# Antibody Fv substitutions against a DUF982 protein

The target was the DUF982 domain-containing protein from Mesorhizobium waimense.

Target sequence: MPKSIYDRGLLKPPDIARLQRVFDEACQRREAHPESAEAREIALTLLALHNAGMVEEDMLMEAVGFRRLDSKSA

Starting Fv: VH: QVQLQQPGAELVKPGASVKMSCKASGYSITKYFMTWVKQRPGQGLEWIGDILPLFPYLNYNEKFKSKATLTVDTSSSTAYMQLRSLTSEDSAVYYCARTKTGDGEDDDDMDYWGQGTSVTVSS VL: DIVLTQSPVSLAVSLGQRATISCRASESVIYEDDDLMYWYQQKPGQAPKLLIYRASNLESGIPARFSGSGSRTDFTLTIHPVEADDVATYYCQQYLSPPLTFGGGTKLEIK

Structure prediction before any mutation:
């Protein structure tokens, strides 16, 4: 069963590995330097999605892989 | 080569604080999971907490929340742990470690440990 | 807190024989079909070294004579054949729930 949206934001090793892979790929696609404001927004968005129960790598990538996802109205 | 450098020893007085370093080289400290572990002489291992600079993510063992503060200075590639209000119970070796999180077989996802800092609280 | 109980506390094994070390968790450590159980070796005066991650996966650079098995609450580290270099204390650790507890350790000696 995927992680519930009611789970706390504790990151376990598999979660970290998943988020890191998506972060790296999203930054590469968007040509965002890892220390940039855009990269920071990608990281915060990924953490929020994880905390909301989104654990599938394809869905995470779809959510942050393009700049339209930097919008709060996404 | 991935390395985590820790000072070998710290001698401190009861009631004082100590801030020990863990200097990372051979990789970018920003996106890696780092853990801190305590080991008293002749005793087992005890988890203190984790830090991941990228998300900022910080998780403490409840036992250590009022004792330890974990930080990272990414510009110097150095993680820090500060211990406060030291007592003899704090005399131990303290390790920093880059924790393996994925399935990687190279330096990008291998477990690495510092050599440990031996803290002695004089009574 | 998830308590990890290792057994035996110590064991002596002849060179070339099998060493079997048990770690029992007070509650299941499974997460998304992975058992978040890790095995470490620590030699005197040295930092711990990861042997096995997620119950059964051998870390890079660790000899194949180390293996991990088990699921949910019952886990085993097996060393076969035992060599002189294996004299150490072995710890399990769970990564499911804070505090991320270690087992009490198992000291391996050569008989």
């Amino acid at each position: 069963m995927p992680k519930s949206i009611y789970d706390r934001g504790l990151l376990k090793p598999p979660d970290i590995a998943r988020l890191q892979r998506v972060f790296d790929e999203a930054c590469q696609r968007r040509e965002a330097h890892p220390e940039s404001a855009e990269a920071r927004e990608i990281a915060l968005t990924l953490l929020a999605l994880h905390n909301a129960g989104m654990v599938e790598e394809d869905m995470l990538m779809e959510a942050v892989g393009f700049r339209r996802l930097d919008s709060k109205s996404a | 080569q991935v390395q985590l450098q820790q000072p070998g020893a710290e001698l401190v007085k009861p009631g004082a604080s100590v801030k020990m370093s863990c200097k990372a080289s051979g990789y970018s400290i920003t996106k890696y999971f780092m853990t801190w572990v305590k080991q008293r002489p002749g005793q087992g291992l005890e988890w203190i907490g984790d830090i991941l600079p990228l998300f900022p993510y910080l998780n403490y063992n409840e036992k250590f929340k009022s004792k330890a503060t974990l930080t990272v200075d990414t510009s110097s590639s150095t993680a820090y742990m500060q211990l406060r209000s030291l007592t003899s119970e704090d005399s131990a070796v303290y390790y920093c470690a880059r924790t393996k999180t994925g399935d990687g077989e190279d330096d990008d996802d291998m477990d690495y440990w510092g050599q440990g800092t031996s803290v002695t609280v004089s009574s | 807190d998830i308590v990890l109980t290792q057994s035996p506390v110590s064991l002596a094994v002849s060179l070339g024989q099998r060493a079997t070390i048990s770690c029992r968790a007070s509650e299941s450590v499974i997460y998304e079909d992975d058992d978040l159980m890790y095995w470490y070796q620590q030699k005197p005066g040295q930092a711990p070294k990861l042997l096995i991650y997620r119950a059964s996966n051998l870390e890079s650079g660790i000899p194949a004579r180390f293996s991990g098995s088990g699921s949910r609450t019952d886990f085993t580290l097996t060393i076969h054949p035992v060599e002189a270099d294996d004299v150490a204390t072995y710890y399990c650790q769970q990564y499911l729930s804070p505090p991320l507890t270690f087992g009490g350790g198992t000291k391996l000696e050569i008989k």

All structures and effects on binding were computed rather than measured. Numbering is sequential along each chain, with binder residues marked HC (heavy chain) or LC (light chain) and target residues unmarked.

## HC Tyr57→Val

HC Tyr57→Val made predicted binding about the same. The CDR-H2 tyrosine had lain against target Leu10 and Leu11 and hydrogen-bonded to the Leu11 backbone, whereas valine only grazed Leu11 and Leu47. Those contacts apparently contributed little, and the starting design remained the template.

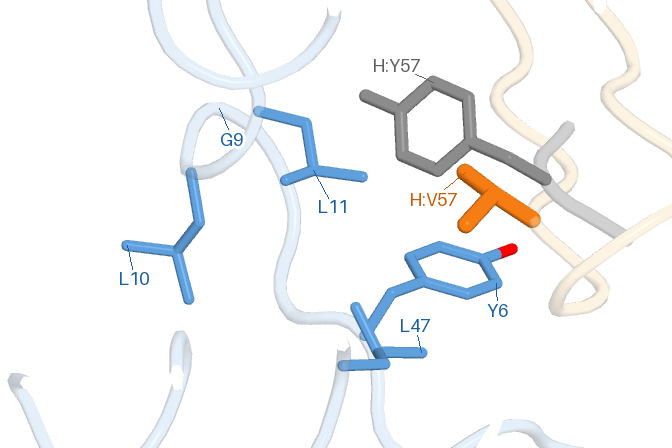
HC Tyr57→Val near Leu10, Leu11 and Leu47, with the old side chain gray, the new one orange and target residues blue. Each close-up shows one of several predicted models, with close polar atoms joined by dashes; the description keeps to bonds found in a majority of the models.

## HC Pro56→Tyr + HC Asn59→His + HC Thr101→Val + LC Leu96→Asp

Scoring these four substitutions together predicted better binding. In CDR-H2, HC Tyr56 reached across target Arg40 and Leu44, and HC His59 settled against Leu10. In CDR-H3, HC Val101 replaced a hydroxyl with a methyl and added Ala17 to a nonpolar patch of Pro13 and Ile16. In CDR-L3, LC Asp96 kept the backbone hydrogen bond to Lys12 and gained a salt bridge with it. Any of these could have helped, and the mutant became the template.

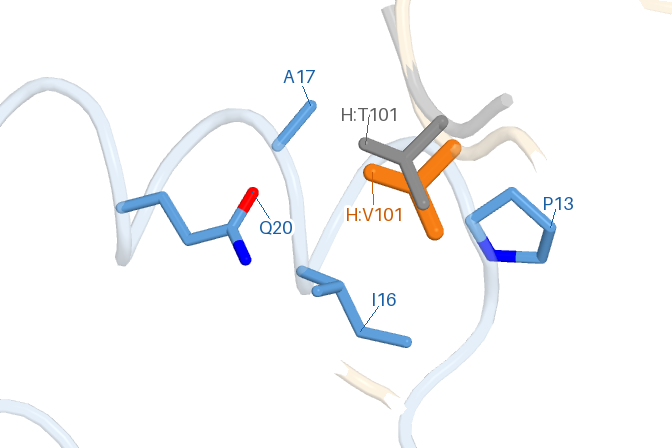
HC Thr101→Val beside Pro13, Ile16 and Ala17.

## HC Phe55→Leu + LC Tyr95→Ile

The HC Phe55→Leu + LC Tyr95→Ile mutant was predicted to bind less strongly and was dropped. The CDR-H2 phenylalanine had contacted target Leu19, Ala43, Leu46 and Leu47, while leucine reached only Ala43 and Leu47. LC Ile95 in CDR-L3 still met Pro13, so underfilling that hydrophobic pocket seemed the likelier cause.

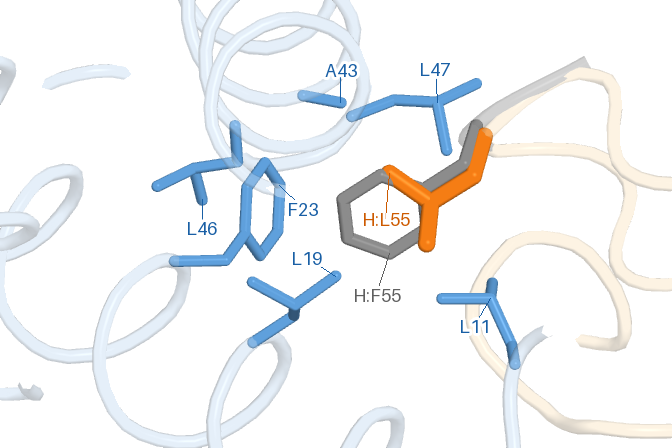
HC Phe55→Leu among Leu19, Ala43, Leu46 and Leu47.

## HC Tyr32→Gln + HC His59→Met + LC Tyr31→Ser + LC Asp96→Trp

With these substitutions made, the binder was expected to bind worse. LC Tyr31 in CDR-L1 had covered target Lys12, Pro14 and Asp15 and hydrogen-bonded to Asp15; serine scarcely reached Lys12. LC Trp96 gave up the salt bridge and backbone hydrogen bond to Lys12, and LC Glu32 lost its salt bridge to Arg18. The heavy-chain substitutions changed few contacts, which pointed to the light chain. The template stood.

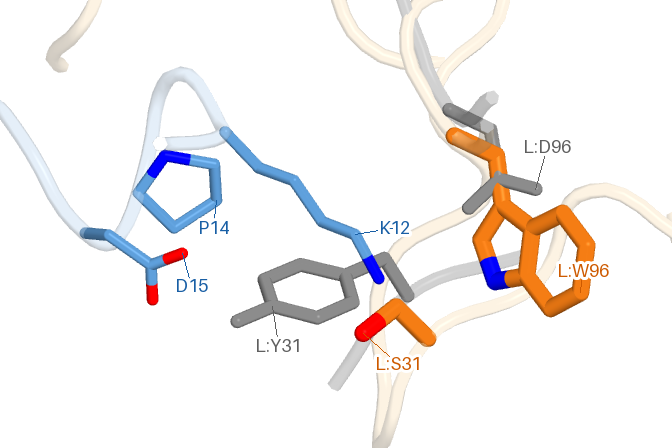
LC Asp96→Trp + LC Tyr31→Ser around Lys12, Pro14 and Asp15.

## HC Phe33→Tyr + HC Tyr56→Met + LC Glu32→Tyr + LC Tyr38→Leu

Due to this combination, the modelled interaction was undermined, and the mutant was discarded. HC Met56 lost target Arg40 and Leu44, LC Tyr32 could not replace the salt bridge to Arg18, and LC Leu38 lost a faint contact with Pro13. HC Tyr33 stayed against Ile16. The binder also shifted on the target, making blame hard to assign.

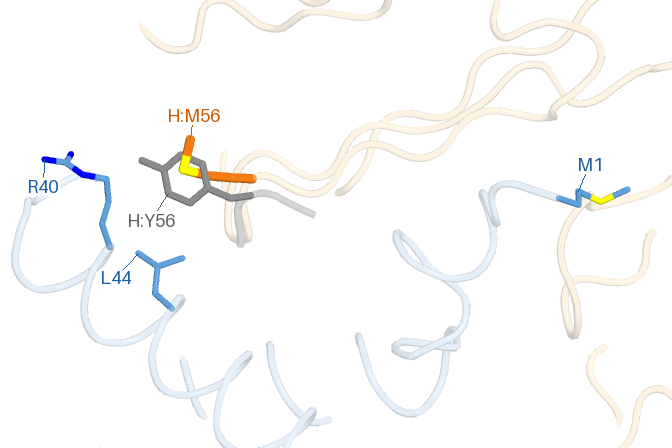
HC Tyr56→Met near Arg40 and Leu44.

## HC Lys31→Val + HC Leu58→Ile + LC Asp96→Tyr + LC Pro98→Ile

These substitutions made predicted binding weaker and were not kept. In CDR-H1, HC Val31 traded a salt bridge with target Asp24 and a backbone hydrogen bond to Gln20 for contact with Phe23. LC Tyr96 still held Lys12 but could not pair with its charge. LC Ile98 retained Leu10, and HC Ile58 lay clear of the target. The broken ion pairs plausibly explained the decline.

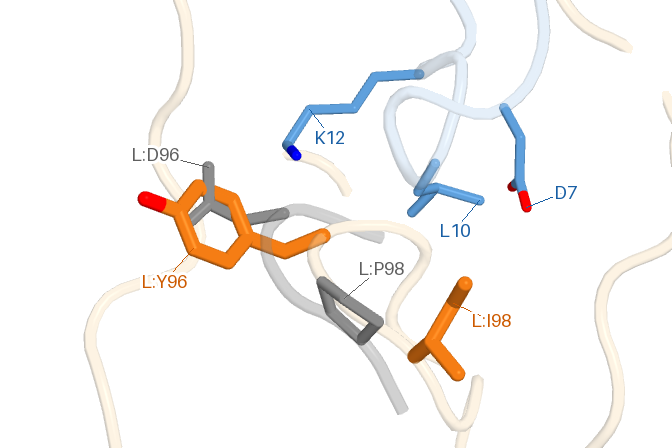
LC Asp96→Tyr + LC Pro98→Ile beside Leu10 and Lys12.

## HC Phe55→Tyr + HC Tyr56→Lys + LC Glu32→Asp + LC Leu36→Glu

Scoring this mutant predicted poorer binding, so the template was retained. HC Tyr55 stayed in the pocket but lost target Leu46. HC Lys56 brought a like charge toward Arg40 and lost Leu44. In CDR-L1, the shorter LC Asp32 missed Arg18 while remaining near the acidic Asp15, and LC Glu36 kept Pro14 but lost Lys12. No single cause could be separated.

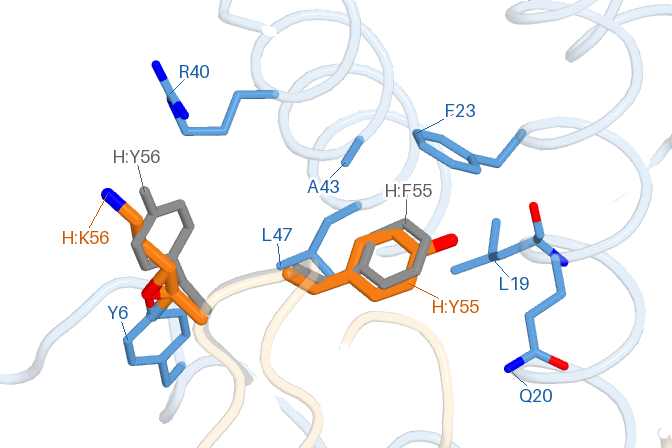
HC Phe55→Tyr + HC Tyr56→Lys near Leu19, Arg40, Ala43 and Leu47.

## HC Phe33→Leu

The HC Phe33→Leu mutant was predicted to bind more strongly and became the template. Both side chains met target Ile16 from CDR-H1, but with leucine, HC Leu52 also closed onto Ile16, and HC His59 contacted Gly9 and hydrogen-bonded to its backbone. The smaller side chain may have let CDR-H2 seat more closely.

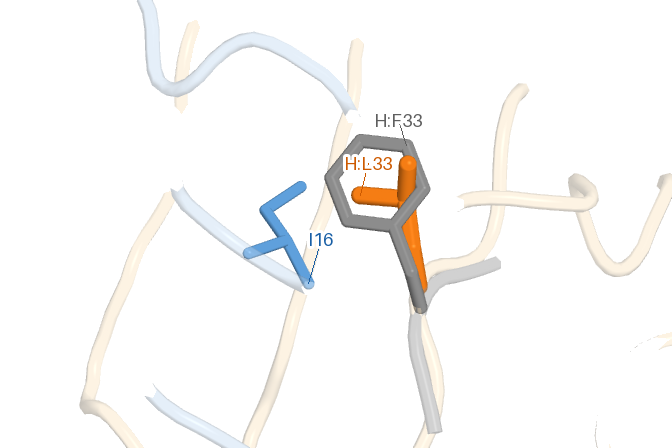
HC Phe33→Leu against Ile16.

## HC Leu33→Ile + HC Tyr56→Arg + HC Tyr57→Leu + LC Tyr95→Gln

With these four substitutions, the binder was predicted to bind about equally well, leaving the template unchanged. HC Ile33 drew back from target Ile16, while HC Leu57 picked it up and kept Leu11, without the hydrogen bond. HC Arg56 held Leu44 but not Arg40, and LC Gln95 held Pro13 but not Lys12. New contacts, including LC Arg54 against Pro14, may have offset the losses.

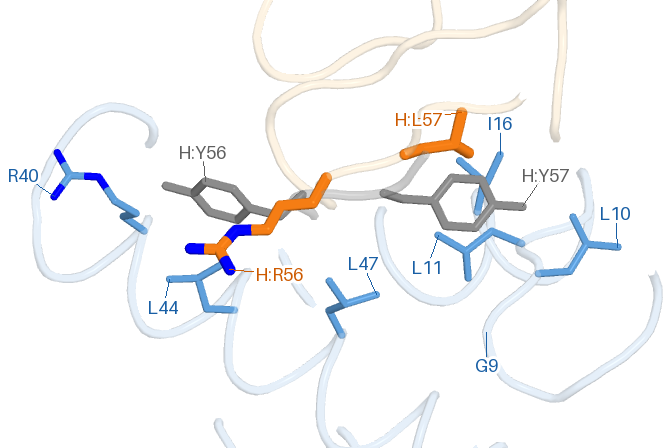
HC Tyr57→Leu + HC Tyr56→Arg near Leu11, Ile16, Arg40 and Leu44.

## HC Lys31→Arg + HC His59→Asn + LC Tyr31→Met + LC Ser97→Asp

Due to these substitutions, the computed interaction was weakened, and they were dropped. HC Arg31 preserved the bonds to target Gln20 and Asp24, and LC Asp97 lost only a marginal contact. However, HC Asn59 let go of Gly9 and most of Leu10, and LC Met31 covered Lys12 and Pro14 without bonding to Asp15. These were the likelier costs.

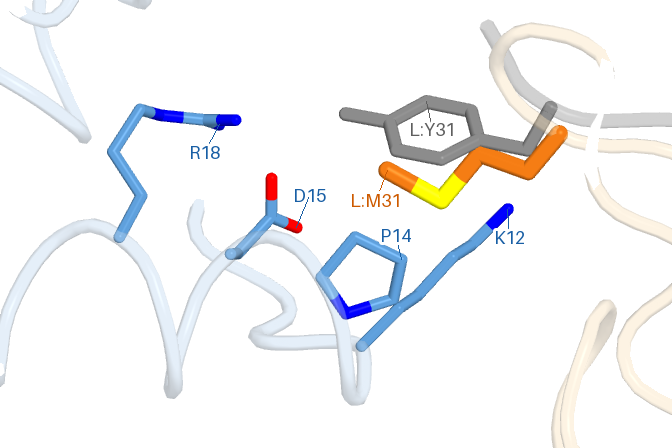
LC Tyr31→Met beside Lys12, Pro14 and Asp15.

## HC Tyr56→Arg + LC Tyr38→Glu

HC Tyr56→Arg + LC Tyr38→Glu made modelled binding weaker and was not adopted. Arginine again kept target Leu44 and lost Arg40, LC Glu38 left Pro13, and the binding orientation moved. Since HC Arg56 had been tolerated in another combination, charge repulsion alone was an uncertain explanation; the acid at LC 38 may have contributed.

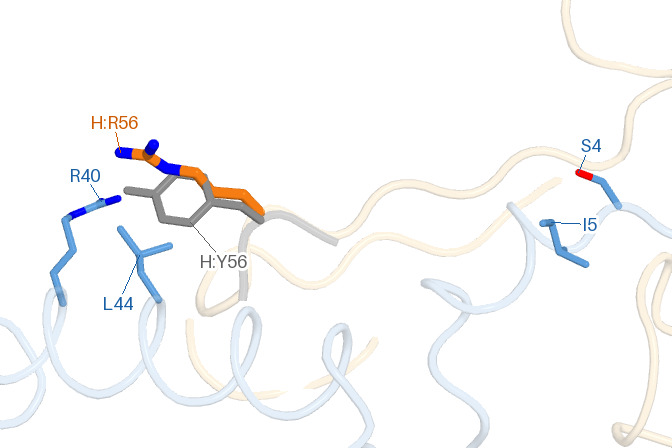
HC Tyr56→Arg near Arg40 and Leu44.

## LC Tyr31→Glu

Scoring LC Tyr31→Glu predicted poorer binding, and the tyrosine stayed. Glutamate formed a salt bridge with target Lys12 but abandoned Pro14 and Asp15, and HC His59 lost Gly9. This lone substitution implied that an ion pair here could not replace a ring that both covered the surface and bonded to Asp15.

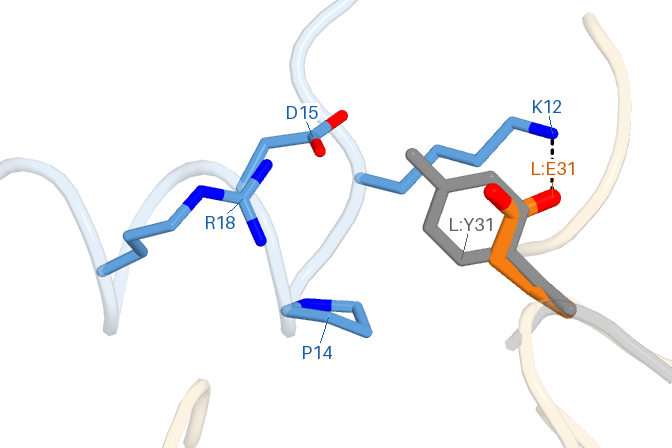
LC Tyr31→Glu near Lys12, Pro14 and Asp15.

## HC Leu52→Tyr + HC Tyr57→Ala + LC Tyr31→Phe + LC Leu36→Phe

This mutant was expected to bind much less strongly and was discarded. HC Tyr52 gained a hydrogen bond to target Gln20, but HC Ala57 nearly left Leu11. LC Phe31 lacked the hydroxyl for Asp15, and LC Phe36 exchanged Lys12 for Pro13. HC His59 lost Gly9, and LC Tyr95 lost Lys12. The large drop may have reflected several losses accumulating.

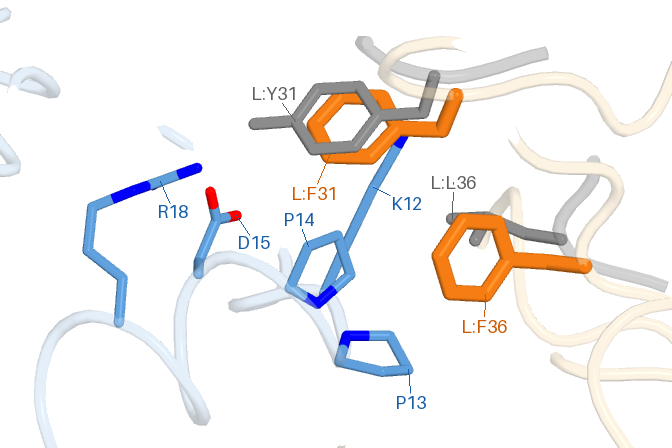
LC Tyr31→Phe + LC Leu36→Phe around Lys12, Pro13, Pro14 and Asp15.

## HC Ile51→Pro

With HC Ile51→Pro, the binder was expected to bind worse, so isoleucine was retained. Neither residue contacted the target consistently. Proline may have distorted the base of CDR-H2: HC Tyr57 gained Gly9 and Leu10, but HC Leu54 lost Ala43, and HC Val101 lost Pro13 and Ala17.

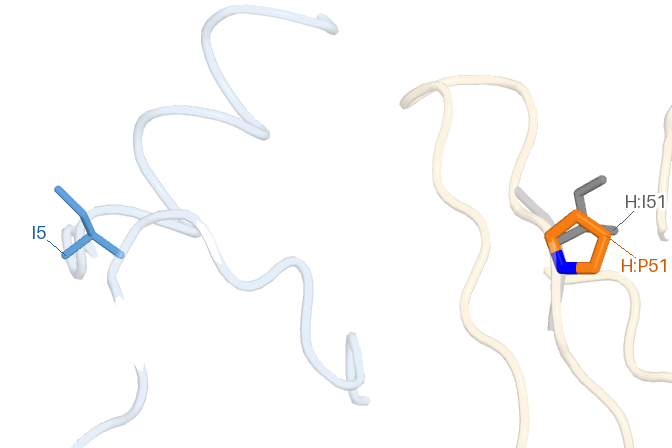
HC Ile51→Pro, shown with target Ile5.

## LC Tyr31→Val + LC Ser97→Leu

Due to LC Tyr31→Val + LC Ser97→Leu, the predicted interaction was severely undermined, and the template stood. Both new side chains merely brushed target Lys12, and valine reached neither Pro14 nor Asp15. Losing the tyrosine was the probable main cause, although the pair was not separated.

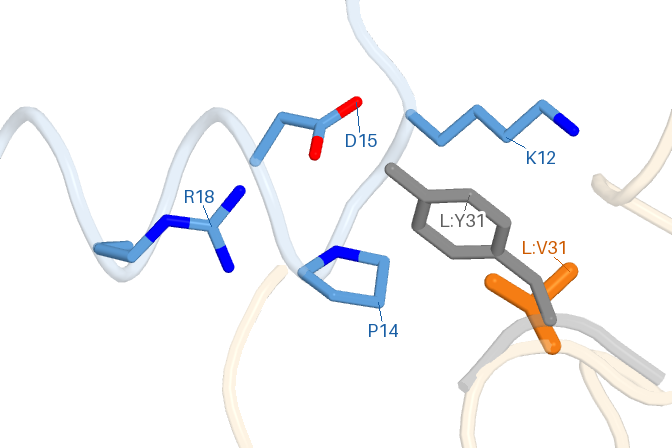
LC Tyr31→Val near Lys12, Pro14 and Asp15.

## HC Phe55→Tyr + LC Pro98→Ser

HC Phe55→Tyr + LC Pro98→Ser made predicted binding stronger, and the mutant became the template. The tyrosine lost target Leu46 but kept Leu19, Ala43 and Leu47, adding hydrogen bonds to Gln20 and the Leu19 backbone. The backbones of HC Pro53 and HC Leu54 engaged Arg40, HC Ser28 bonded to Glu35, and LC Ser98 still met Leu10. The hydroxyl in the pocket offered a plausible explanation, but the same tyrosine had not made these bonds in an earlier, poorer mutant, so context or the serine may have mattered.

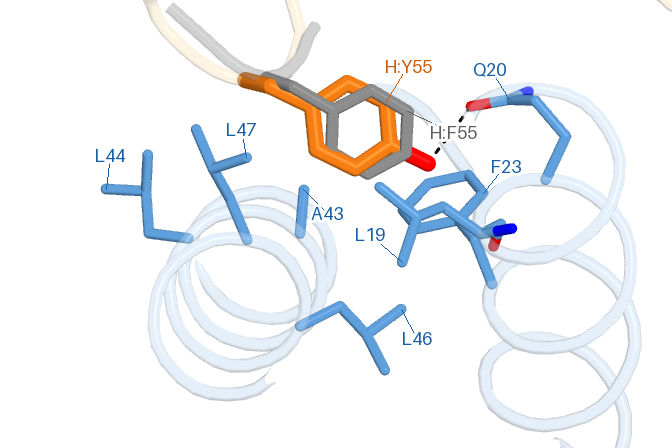
HC Phe55→Tyr among Leu19, Gln20, Ala43 and Leu47.

## HC Leu58→Ile

Scoring HC Leu58→Ile predicted essentially unchanged binding, and it was not carried forward. The CDR-H2 leucine had only skimmed target Tyr6, Asp7 and Arg8, and isoleucine made no lasting contact. HC His59 lost a hydrogen bond to the Arg8 backbone, and LC Ser98 left Leu10, apparently at little cost.

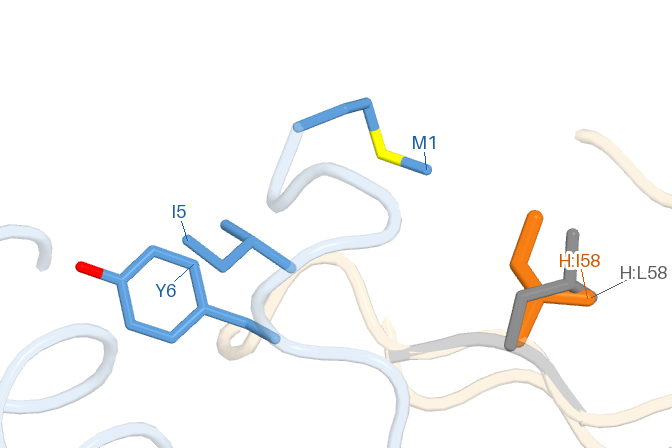
HC Leu58→Ile near Ile5 and Tyr6.

## HC Tyr55→Asn

The HC Tyr55→Asn mutant was predicted to bind less strongly and was dropped. Asparagine hydrogen-bonded to the backbone of target Ala43 and still touched Leu47, but could not reach Leu19 or Gln20. A small polar side chain seemed a poor replacement for a ring filling the pocket.

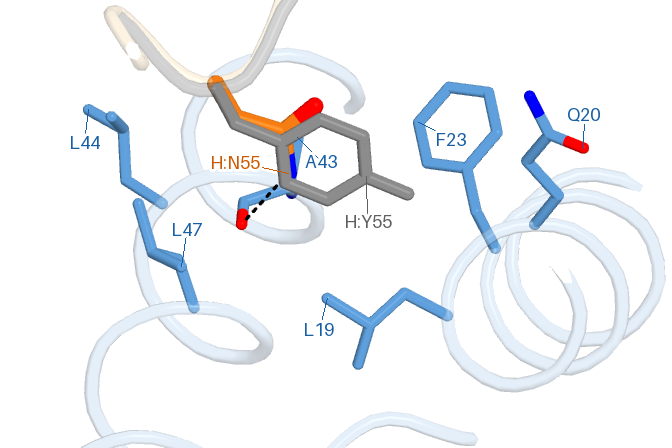
HC Tyr55→Asn among Leu19, Gln20, Ala43 and Leu47.

## The final template

The best design carried HC Phe33→Leu + HC Phe55→Tyr + HC Pro56→Tyr + HC Asn59→His + HC Thr101→Val + LC Leu96→Asp + LC Pro98→Ser. It had a confidently modelled interface and was predicted to bind far better than the starting Fv.

Final Fv: VH: QVQLQQPGAELVKPGASVKMSCKASGYSITKYLMTWVKQRPGQGLEWIGDILPLYYYLHYNEKFKSKATLTVDTSSSTAYMQLRSLTSEDSAVYYCARTKVGDGEDDDDMDYWGQGTSVTVSS VL: DIVLTQSPVSLAVSLGQRATISCRASESVIYEDDDLMYWYQQKPGQAPKLLIYRASNLESGIPARFSGSGSRTDFTLTIHPVEADDVATYYCQQYDSSPLTFGGGTKLEIK

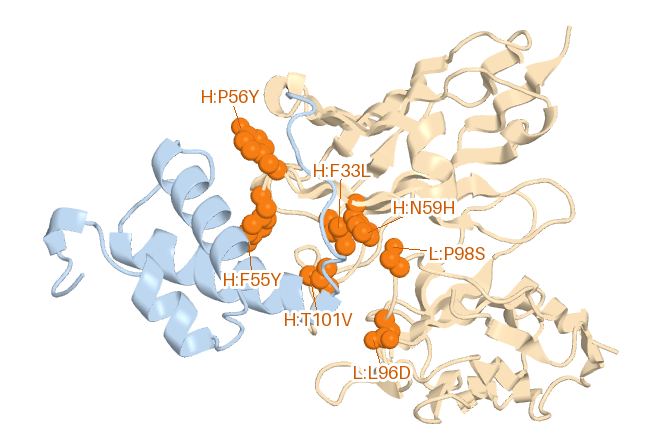
The final complex, with the target pale blue, the binder pale orange and side chains differing from the start as orange spheres.

## What the target wanted

The predictions most clearly favored tyrosine at LC 31, covering target Lys12 and Pro14 and bonding to Asp15, and an aromatic ring at HC 55, filling the pocket between Leu19, Ala43 and Leu47. Tyrosine could add hydrogen bonds there. Against Ile16, leucine at HC 33 was preferred to phenylalanine.

On evidence from combined substitutions, they also favored HC Tyr56 across Arg40 and Leu44, HC His59 against Gly9 and Leu10, and HC Val101 on the Pro13, Ile16 and Ala17 patch. Charges were best kept paired: HC Lys31 with Asp24, LC Glu32 with Arg18, and LC Asp96 with Lys12. HC 57 and HC 58 tolerated some aliphatic replacements.

The predictions argued against replacing LC Tyr31, shrinking HC 55, placing proline at HC 51 and, less certainly, breaking those salt bridges.